# Fitting a minibinder to an archaeal UPF0215 protein

The surface this binder covers combines a helix, neighbouring strands and several loops, with hydrophobic side chains lying among charged ones. It belongs to the archaeal UPF0215 protein HA364_00710, and the 65-residue minibinder meets it with two helices.

Target sequence: MKGQVRVLGIDDSPFEFGDRRSLVVGALVRIPSYLEAVMRTDVEVDGCDSTDRLVEMVMRSRYREQVKLVLVDGIALAGFNIIDVGSFHERTGIPVATVTRDEPDMAEIEAALRKHFDDWARRLSLVQRVPLRPLDTGHKPLQASVVGMDWDEFVQLVKATTVRGAVPEPVRIAHIVSAALVKGESRGRS

Starting binder: SEEAKRKLREALNQLGDDLEEGLKELLRRKERGENVTDADVDRLIDDNAKEYSRKLRRIREEDAQ

The two are predicted to dock like this:
């Protein structure tokens, strides 16, 4: 096993970070689970800047050439800020995958988009470009899609970064960090 | 082993707790008039990430014995 392989897990906070911005954290994990670096940015809740902000965050990092895979928790950040995974891969040269616990209900997604956004058709087209496949974890399967990497290689990387349960460590760590930073910010202001 | 898994879970939870507490302290310093910047937050995160990785290394070494 090559101990120098790094996976960047991305997750956003479930809370607003002020002025309708959501904190986004990248946890750079060297397999199997060693946290080497944390990156952070923010995106507009329900906005359209997630792709640009993620590209900026990754490309500014001194680790950018060492990232083997970017692994995102979900197809969107901060509500309906949909990630254009094709554009991310094209602009960074880095393979990108999305994982989610449940298969999305596309009818419900389309209905929500039509109800709330003038640009619903564009957002829906981005969601539709993410062909999710079951990813066997030994537990309830995750749903996943990857761009820029063979599926079998992707599955091996996910297994190498999954220490416990179904959730890969890069994503789990990113979640813990983002939640902690938001809680610290909120409680420090009250 | 199950003990190692428990220690790993505890280490991750401690990372979260330490980051939350550290950020609260930075904000208290800023409220008192100190010059607290994004670089200070980045240092807080980096320091805690290093500590977490040291804990993981120890846990895995102990489990291998």
């Amino acid at each position: 096993m090559k101990g120098q392989v790094r996976v960047l897990g991305i997750d956003d906070s479930p809370f607003e970070f002020g002025d309708r911005r959501s904190l986004v954290v990248g946890a750079l994990v060297r397999i199997p689970s060693y946290l080497e670096a944390v990156m952070r940015t923010d995106v507009e809740v329900d906005g359209c800047d997630s792709t640009d902000r993620l590209v900026e965050m990754v490309m500014r990092s001194r680790y950018r050439e060492q990232v083997k895979l970017v692994l995102v928790d979900g197809i969107a950040l901060a509500g309906f800020n949909i990630i254009d995974v094709g554009s991310f891969h094209e602009r960074t040269g880095i393979p990108v995958a999305t994982v989610t616990r449940d298969e999305p209900d596309m009818a419900e997604i389309e209905a929500a988009l039509r109800k709330h956004f003038d640009d619903w058709a564009r957002r829906l087209s981005l969601v539709q470009r993410v062909p999710l496949r079951p990813l066997d974890t030994g537990h309830k399967p995750l749903q996943a899609s990857v761009v820029g990497m063979d599926w079998d290689e992707f599955v091996q990387l996910v297994k190498a970064t999954t220490v416990r349960g179904a959730v890969p460590e890069p994503v789990r760590i990113a979640h813990i960090v983002s939640a902690a930073l938001v809680k610290g910010e909120s409680r420090g202001r009250s | 082993s199950e003990e190692a898994k428990r220690k790993l879970r505890e280490a991750l939870n401690q990372l979260g707790d330490d980051l939350e507490e550290g950020l609260k302290e930075l904000l208290r310093r800023k409220e008192r008039g100190e010059n607290v910047t994004d670089a200070d937050v980045d240092r807080l995160i980096d320091d805690n990430a290093k500590e977490y990785s040291r804990k993981l290394r120890r846990i895995r070494e102990e489990d291998a014995q």

All structures here are computed, so every effect on binding is a prediction, not a measurement. Each round makes substitutions in the parent, the best binder so far, and is judged against it.

1. Does changing leucine 56 to valine favour or disfavour binding? It is predicted to favour binding, and the variant becomes the parent. On the binder's second helix, Leu56 rests against the target's Ser33 and Tyr34, whereas valine touches only Tyr34. The shorter side chain may simply fit this spot more comfortably.

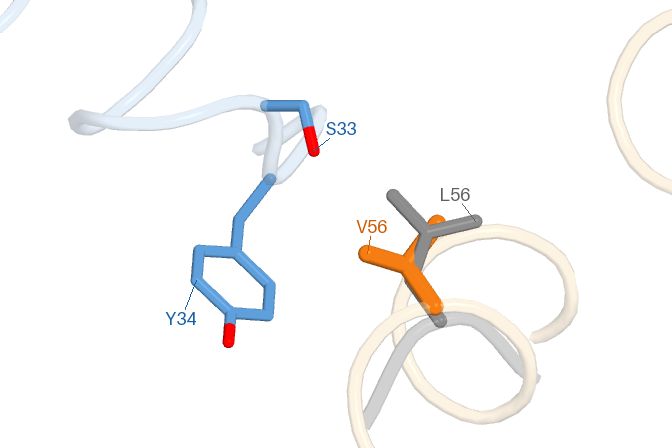
Leucine 56 to valine beside target Ser33 and Tyr34, with the old side chain in gray, the new one in orange and target residues in blue. Here and below, any dashes link polar atoms that lie close in one sampled model; a bond that most other predictions lack is treated as absent in the text.

2. Can glycine 16 to alanine, with aspartate 38 to valine, be regarded as beneficial? No, the pair is predicted to be highly detrimental and is dropped. In the parent, first-helix Gly16 grazes the target's Ile176 and Ala180, and second-helix Asp38 grazes its Arg40. The variant cannot be placed reliably on the target. Perhaps position 16 lacks room for even a methyl group, though either substitution could be responsible.

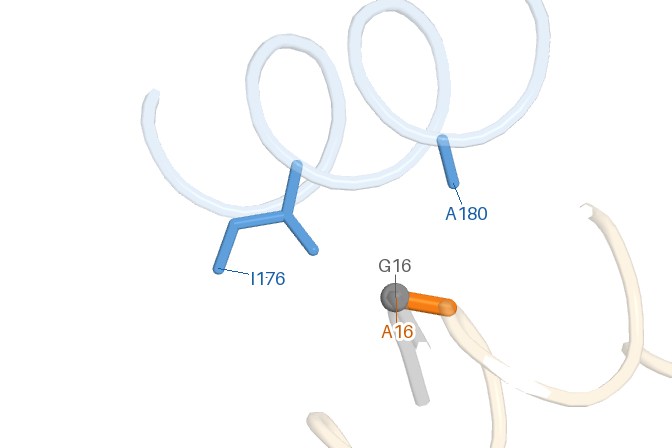
Glycine 16 to alanine, with target Ile176 and Ala180.

3. Do arginine 9 to glutamate and leucine 19 to phenylalanine damage the interface? Yes, predicted binding suffers, so the parent stays. On the first helix, position 9 trades packing against target Arg164 for a salt bridge to Arg172. Phe19 reaches beyond target Val177 to Ala180 and Leu181, while binder Ile45 loses touch with Leu181. The ring may crowd its neighbour, but its effect is not isolated.

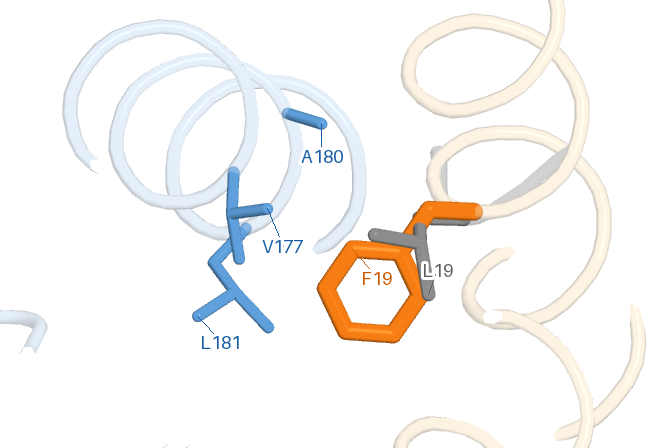
Leucine 19 to phenylalanine, with target Val177, Ala180 and Leu181.

4. Is lysine 24 to histidine favourable or unfavourable for binding? It is favourable in the prediction and is carried forward. Lys24, on the first helix, lies against target Gly184 and Arg187, putting two positive charges close together. Histidine, mostly neutral, still touches Arg187 and hydrogen bonds to the target backbone there and at Gly188. Binder Glu20 and Glu21 also gain contacts with Arg187. Less repulsion and the new bonds plausibly both help.

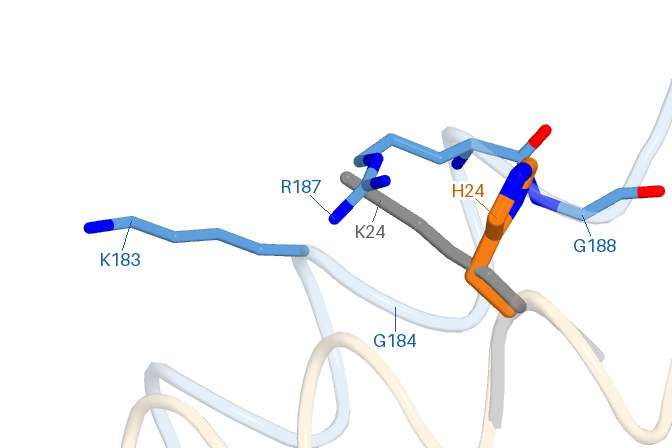
Lysine 24 to histidine, with target Gly184, Arg187 and Gly188.

5. Is it beneficial to combine leucine 19 to tyrosine, leucine 23 to glutamine, leucine 27 to glutamate and isoleucine 45 to tyrosine? No, modelled binding is far worse, and the set is discarded. These residues, from both helices, keep their partners around target Leu181 and Glu185, but Glu27 brings a negative charge near Glu185. The binder shifts, and its Asp42 loses a salt bridge to target Arg40. Putting polar groups into this hydrophobic cluster is a likely cost, though no single substitution can be blamed.

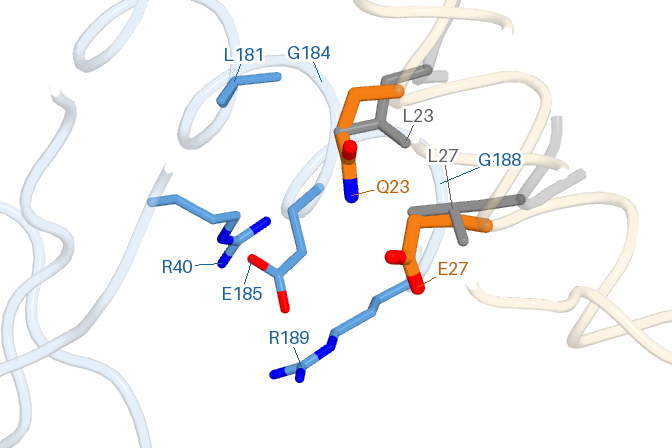
Leucine 23 to glutamine and leucine 27 to glutamate, with target Leu181, Gly184, Glu185 and Gly188.

6. Does valine 41 to leucine harm the interface? Yes, binding is expected to suffer greatly, so valine stays. In the parent, this second-helix residue only brushes target Arg40. Leucine packs against that arginine, but binder Ile45 loses contact with target Leu181. The longer side chain may prop the surfaces apart.

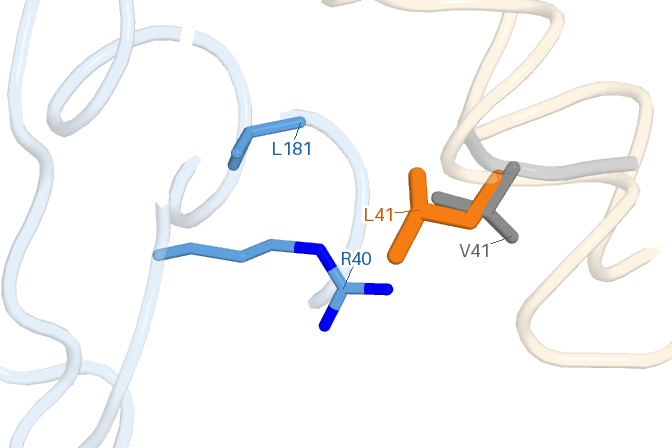
Valine 41 to leucine, with target Arg40 and Leu181.

7. Does leucine 12 to methionine favour or disfavour binding? It strongly disfavours predicted binding and is not kept. Both side chains reach from the first helix to target Arg172, Ile173 and Ile176, so the contacts do not explain the loss. Branched leucine may fill the site better than flexible methionine.

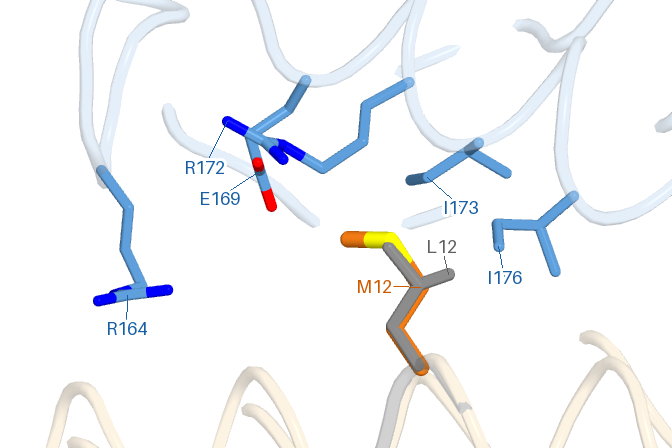
Leucine 12 to methionine, with target Arg172, Ile173 and Ile176.

8. Can aspartate 38 to serine, valine 41 to glutamine, valine 56 to tyrosine and arginine 60 to tyrosine together be considered beneficial? No, they are computed to be very detrimental, and the parent stands. Along the second helix, Ser38 still only skims target Arg40, while Gln41 gains a hydrogen bond to it. Tyr56 spreads from target Tyr34 onto Pro32 and Ser33, and position 60 loses its hold on Pro32. Bulk at 56 or the missing arginine could matter, but the effects cannot be separated.

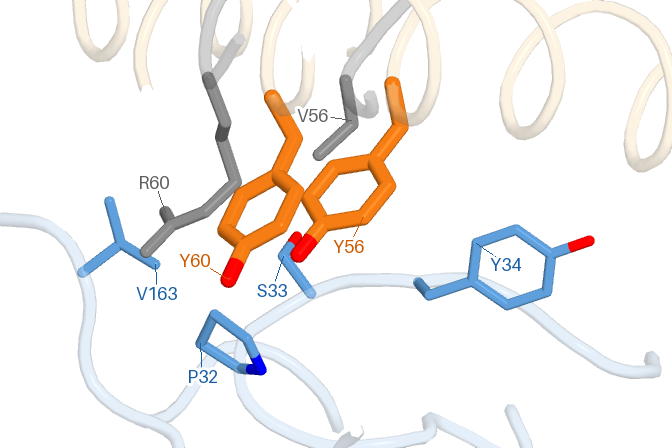
Valine 56 to tyrosine and arginine 60 to tyrosine, with target Pro32, Ser33 and Tyr34.

9. Would arginine 9 to aspartate, with leucine 23 to valine, damage the interface? No, predicted binding benefits, and both join the parent. Arg9 sits beside the like-charged target Arg164, whereas Asp9 forms salt bridges with Arg164 and Arg172. Further along the first helix, Val23 keeps leucine's contacts with target Leu181, Gly184 and Glu185. Charge matching is an attractive explanation, but valine may contribute, and the acidic substitution in round 3 belongs to a losing pair.

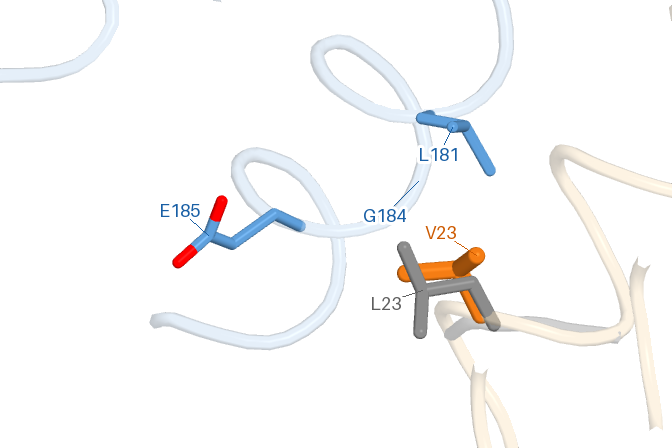
Leucine 23 to valine, with target Leu181, Gly184 and Glu185.

10. Do leucine 12 to phenylalanine and aspartate 42 to glutamate help or hinder binding? They are predicted to hinder it severely, and neither is kept. Phe12 touches the same target residues as leucine, and second-helix Glu42 preserves the bridge to target Arg40. However, binder Glu2 and Asp9 lose their bridges to target Arg164 and Arg172, respectively. The ring may disturb this end of the first helix, although the longer acid could share the blame.

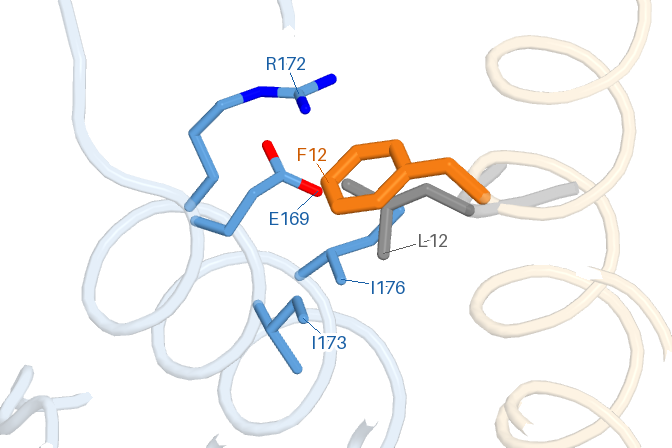
Leucine 12 to phenylalanine, with target Glu169, Arg172, Ile173 and Ile176.

11. Is serine 53 to tyrosine beneficial for engaging the target? No, it is highly detrimental in the model, and the parent is unchanged. Ser53, on the second helix, hydrogen bonds to the backbone of target Leu35. Tyrosine instead bonds to target Arg30 and leans on Tyr34, while binder Leu8, Ile45 and Arg60 lose or change contacts. In this parent, the exchange appears to be a poor one.

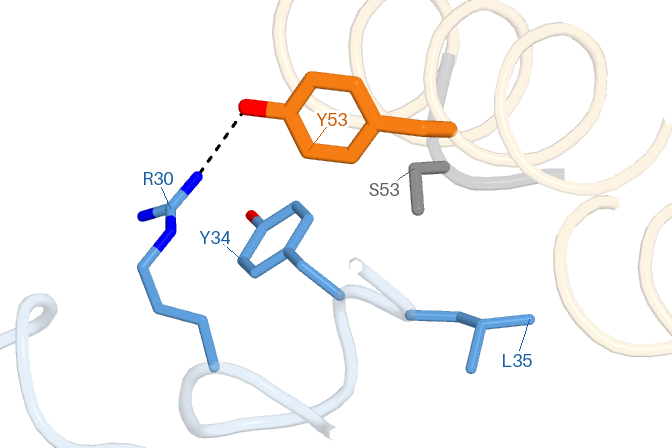
Serine 53 to tyrosine, with target Arg30, Tyr34 and Leu35.

12. Does histidine 24 to tyrosine damage the interface? No, predicted binding holds about level, and histidine stays. Tyrosine keeps the contact with target Arg187 and replaces a hydrogen bond to the Gly188 backbone with packing. This loop seems to accept either ring.

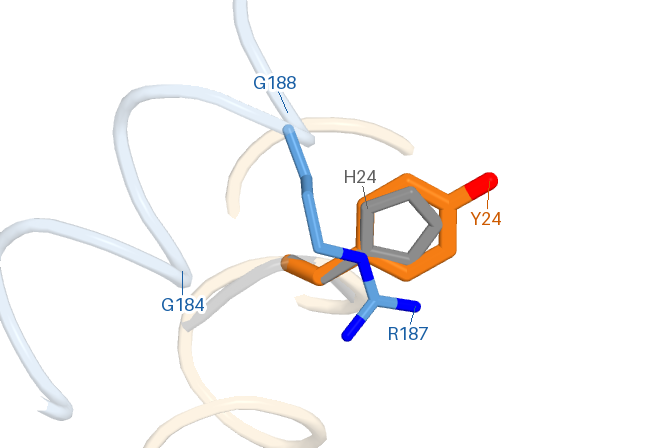
Histidine 24 to tyrosine, with target Gly184, Arg187 and Gly188.

13. Does glutamate 21 to aspartate favour or disfavour binding? It is predicted to do neither, so the parent remains. Both acids bridge from the first helix to target Arg187, suggesting that side-chain length matters little here.

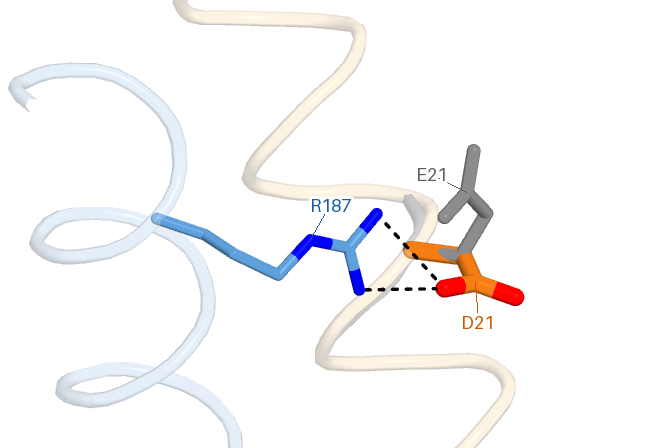
Glutamate 21 to aspartate, with target Arg187.

14. Can leucine 12 to tryptophan be regarded as beneficial? No, it is expected to be very detrimental and is dropped. Leucine nestles against target Arg172, Ile173 and Ile176, but with tryptophan no dependable binding arrangement emerges. Together with the methionine and phenylalanine variants, this suggests a site that is particular about shape as well as size.

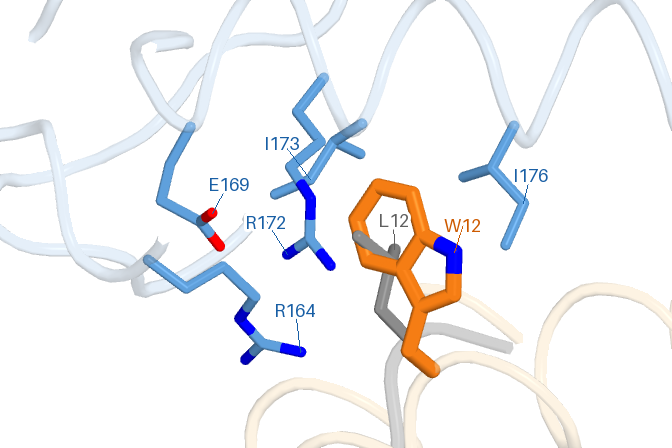
Leucine 12 to tryptophan, with target Arg172, Ile173 and Ile176.

15. Is the interface damaged by combining lysine 5 to isoleucine, histidine 24 to lysine, leucine 27 to lysine and serine 53 to tyrosine? No, modelled binding benefits, and all four are carried forward. On the first helix, Ile5 adds target Arg164 to an existing contact with Val163, and Lys27 swaps leucine's packing for hydrogen bonds to the backbone of target Glu185 and Ser186. Lys24 gives up histidine's contacts to touch target Gly184, near the positive Arg189. Tyr53 again bonds to target Arg30, now touching Glu36 as well as Tyr34. Taken singly in earlier parents, Lys24 and Tyr53 each fare worse than the residues they replace here, so positions 5 and 27 may compensate or alter the fit.

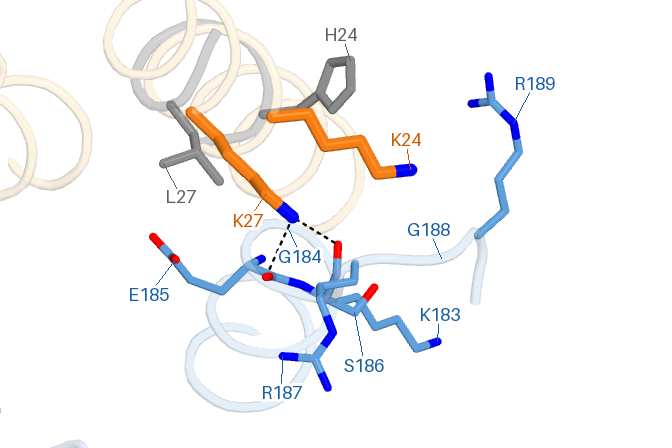
Leucine 27 to lysine and histidine 24 to lysine, with target Lys183 through Arg189.

16. Does valine 56 to leucine favour or disfavour binding? It disfavours predicted binding, so valine is retained. Leucine again reaches target Ser33 as well as Tyr34, while binder Asp9 loses its bridge to target Arg172 and binder Lys27 its bond to target Ser186. As in round 1, the smaller residue seems to seat the binder better.

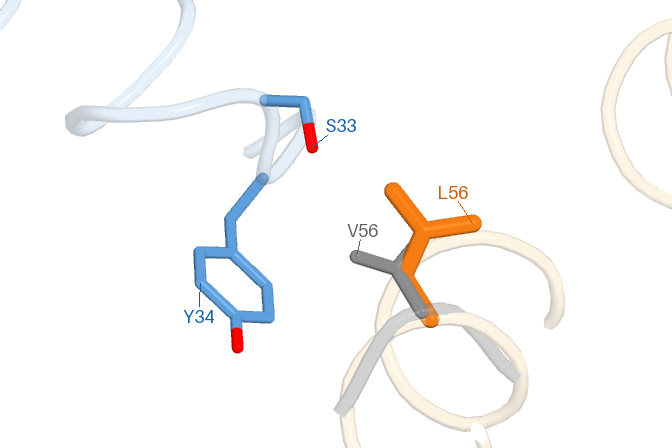
Valine 56 to leucine, with target Ser33 and Tyr34.

The best design overall comes from round 15. Its predicted binding is far better than that of the start, and its interface is modelled with confidence.

Final binder: SEEAIRKLDEALNQLGDDLEEGVKELKRRKERGENVTDADVDRLIDDNAKEYYRKVRRIREEDAQ

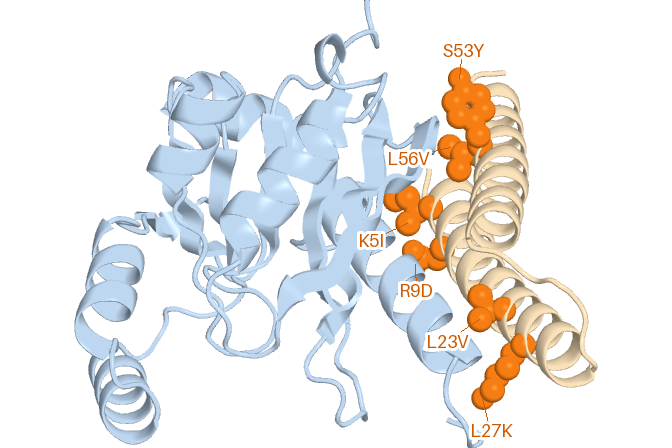
The final complex, with the target in pale blue, the binder in pale orange and side chains that differ from the start as orange spheres.

So what does this target want? Along its helix, the predictions favour modestly sized aliphatic side chains: binder Leu12 against target Ile173 and Ile176, Leu19 against Val177, and Val23 and Ile45 against Leu181. Its arginines suit acidic partners, with binder Asp9 meeting Arg164 and Arg172, and Asp42 meeting Arg40. Across its strands, binder Ala49 and Tyr52 cover Leu35, while a compact Val56 joins Arg60 on Tyr34. The binder's hydrophobic Ile5 and hydrogen-bonding Lys27 and Tyr53 are supported only in combination, and positions 21 and 24 allow some variety.

The predictions argue against replacing binder Leu12, enlarging Val41 or Val56, or introducing Tyr53 alone. Less directly, they caution against enlarging Gly16, placing aromatic rings at 19, or making the cluster around target Leu181 more polar. On this surface, they often favour a compact side chain over one that touches more of the target.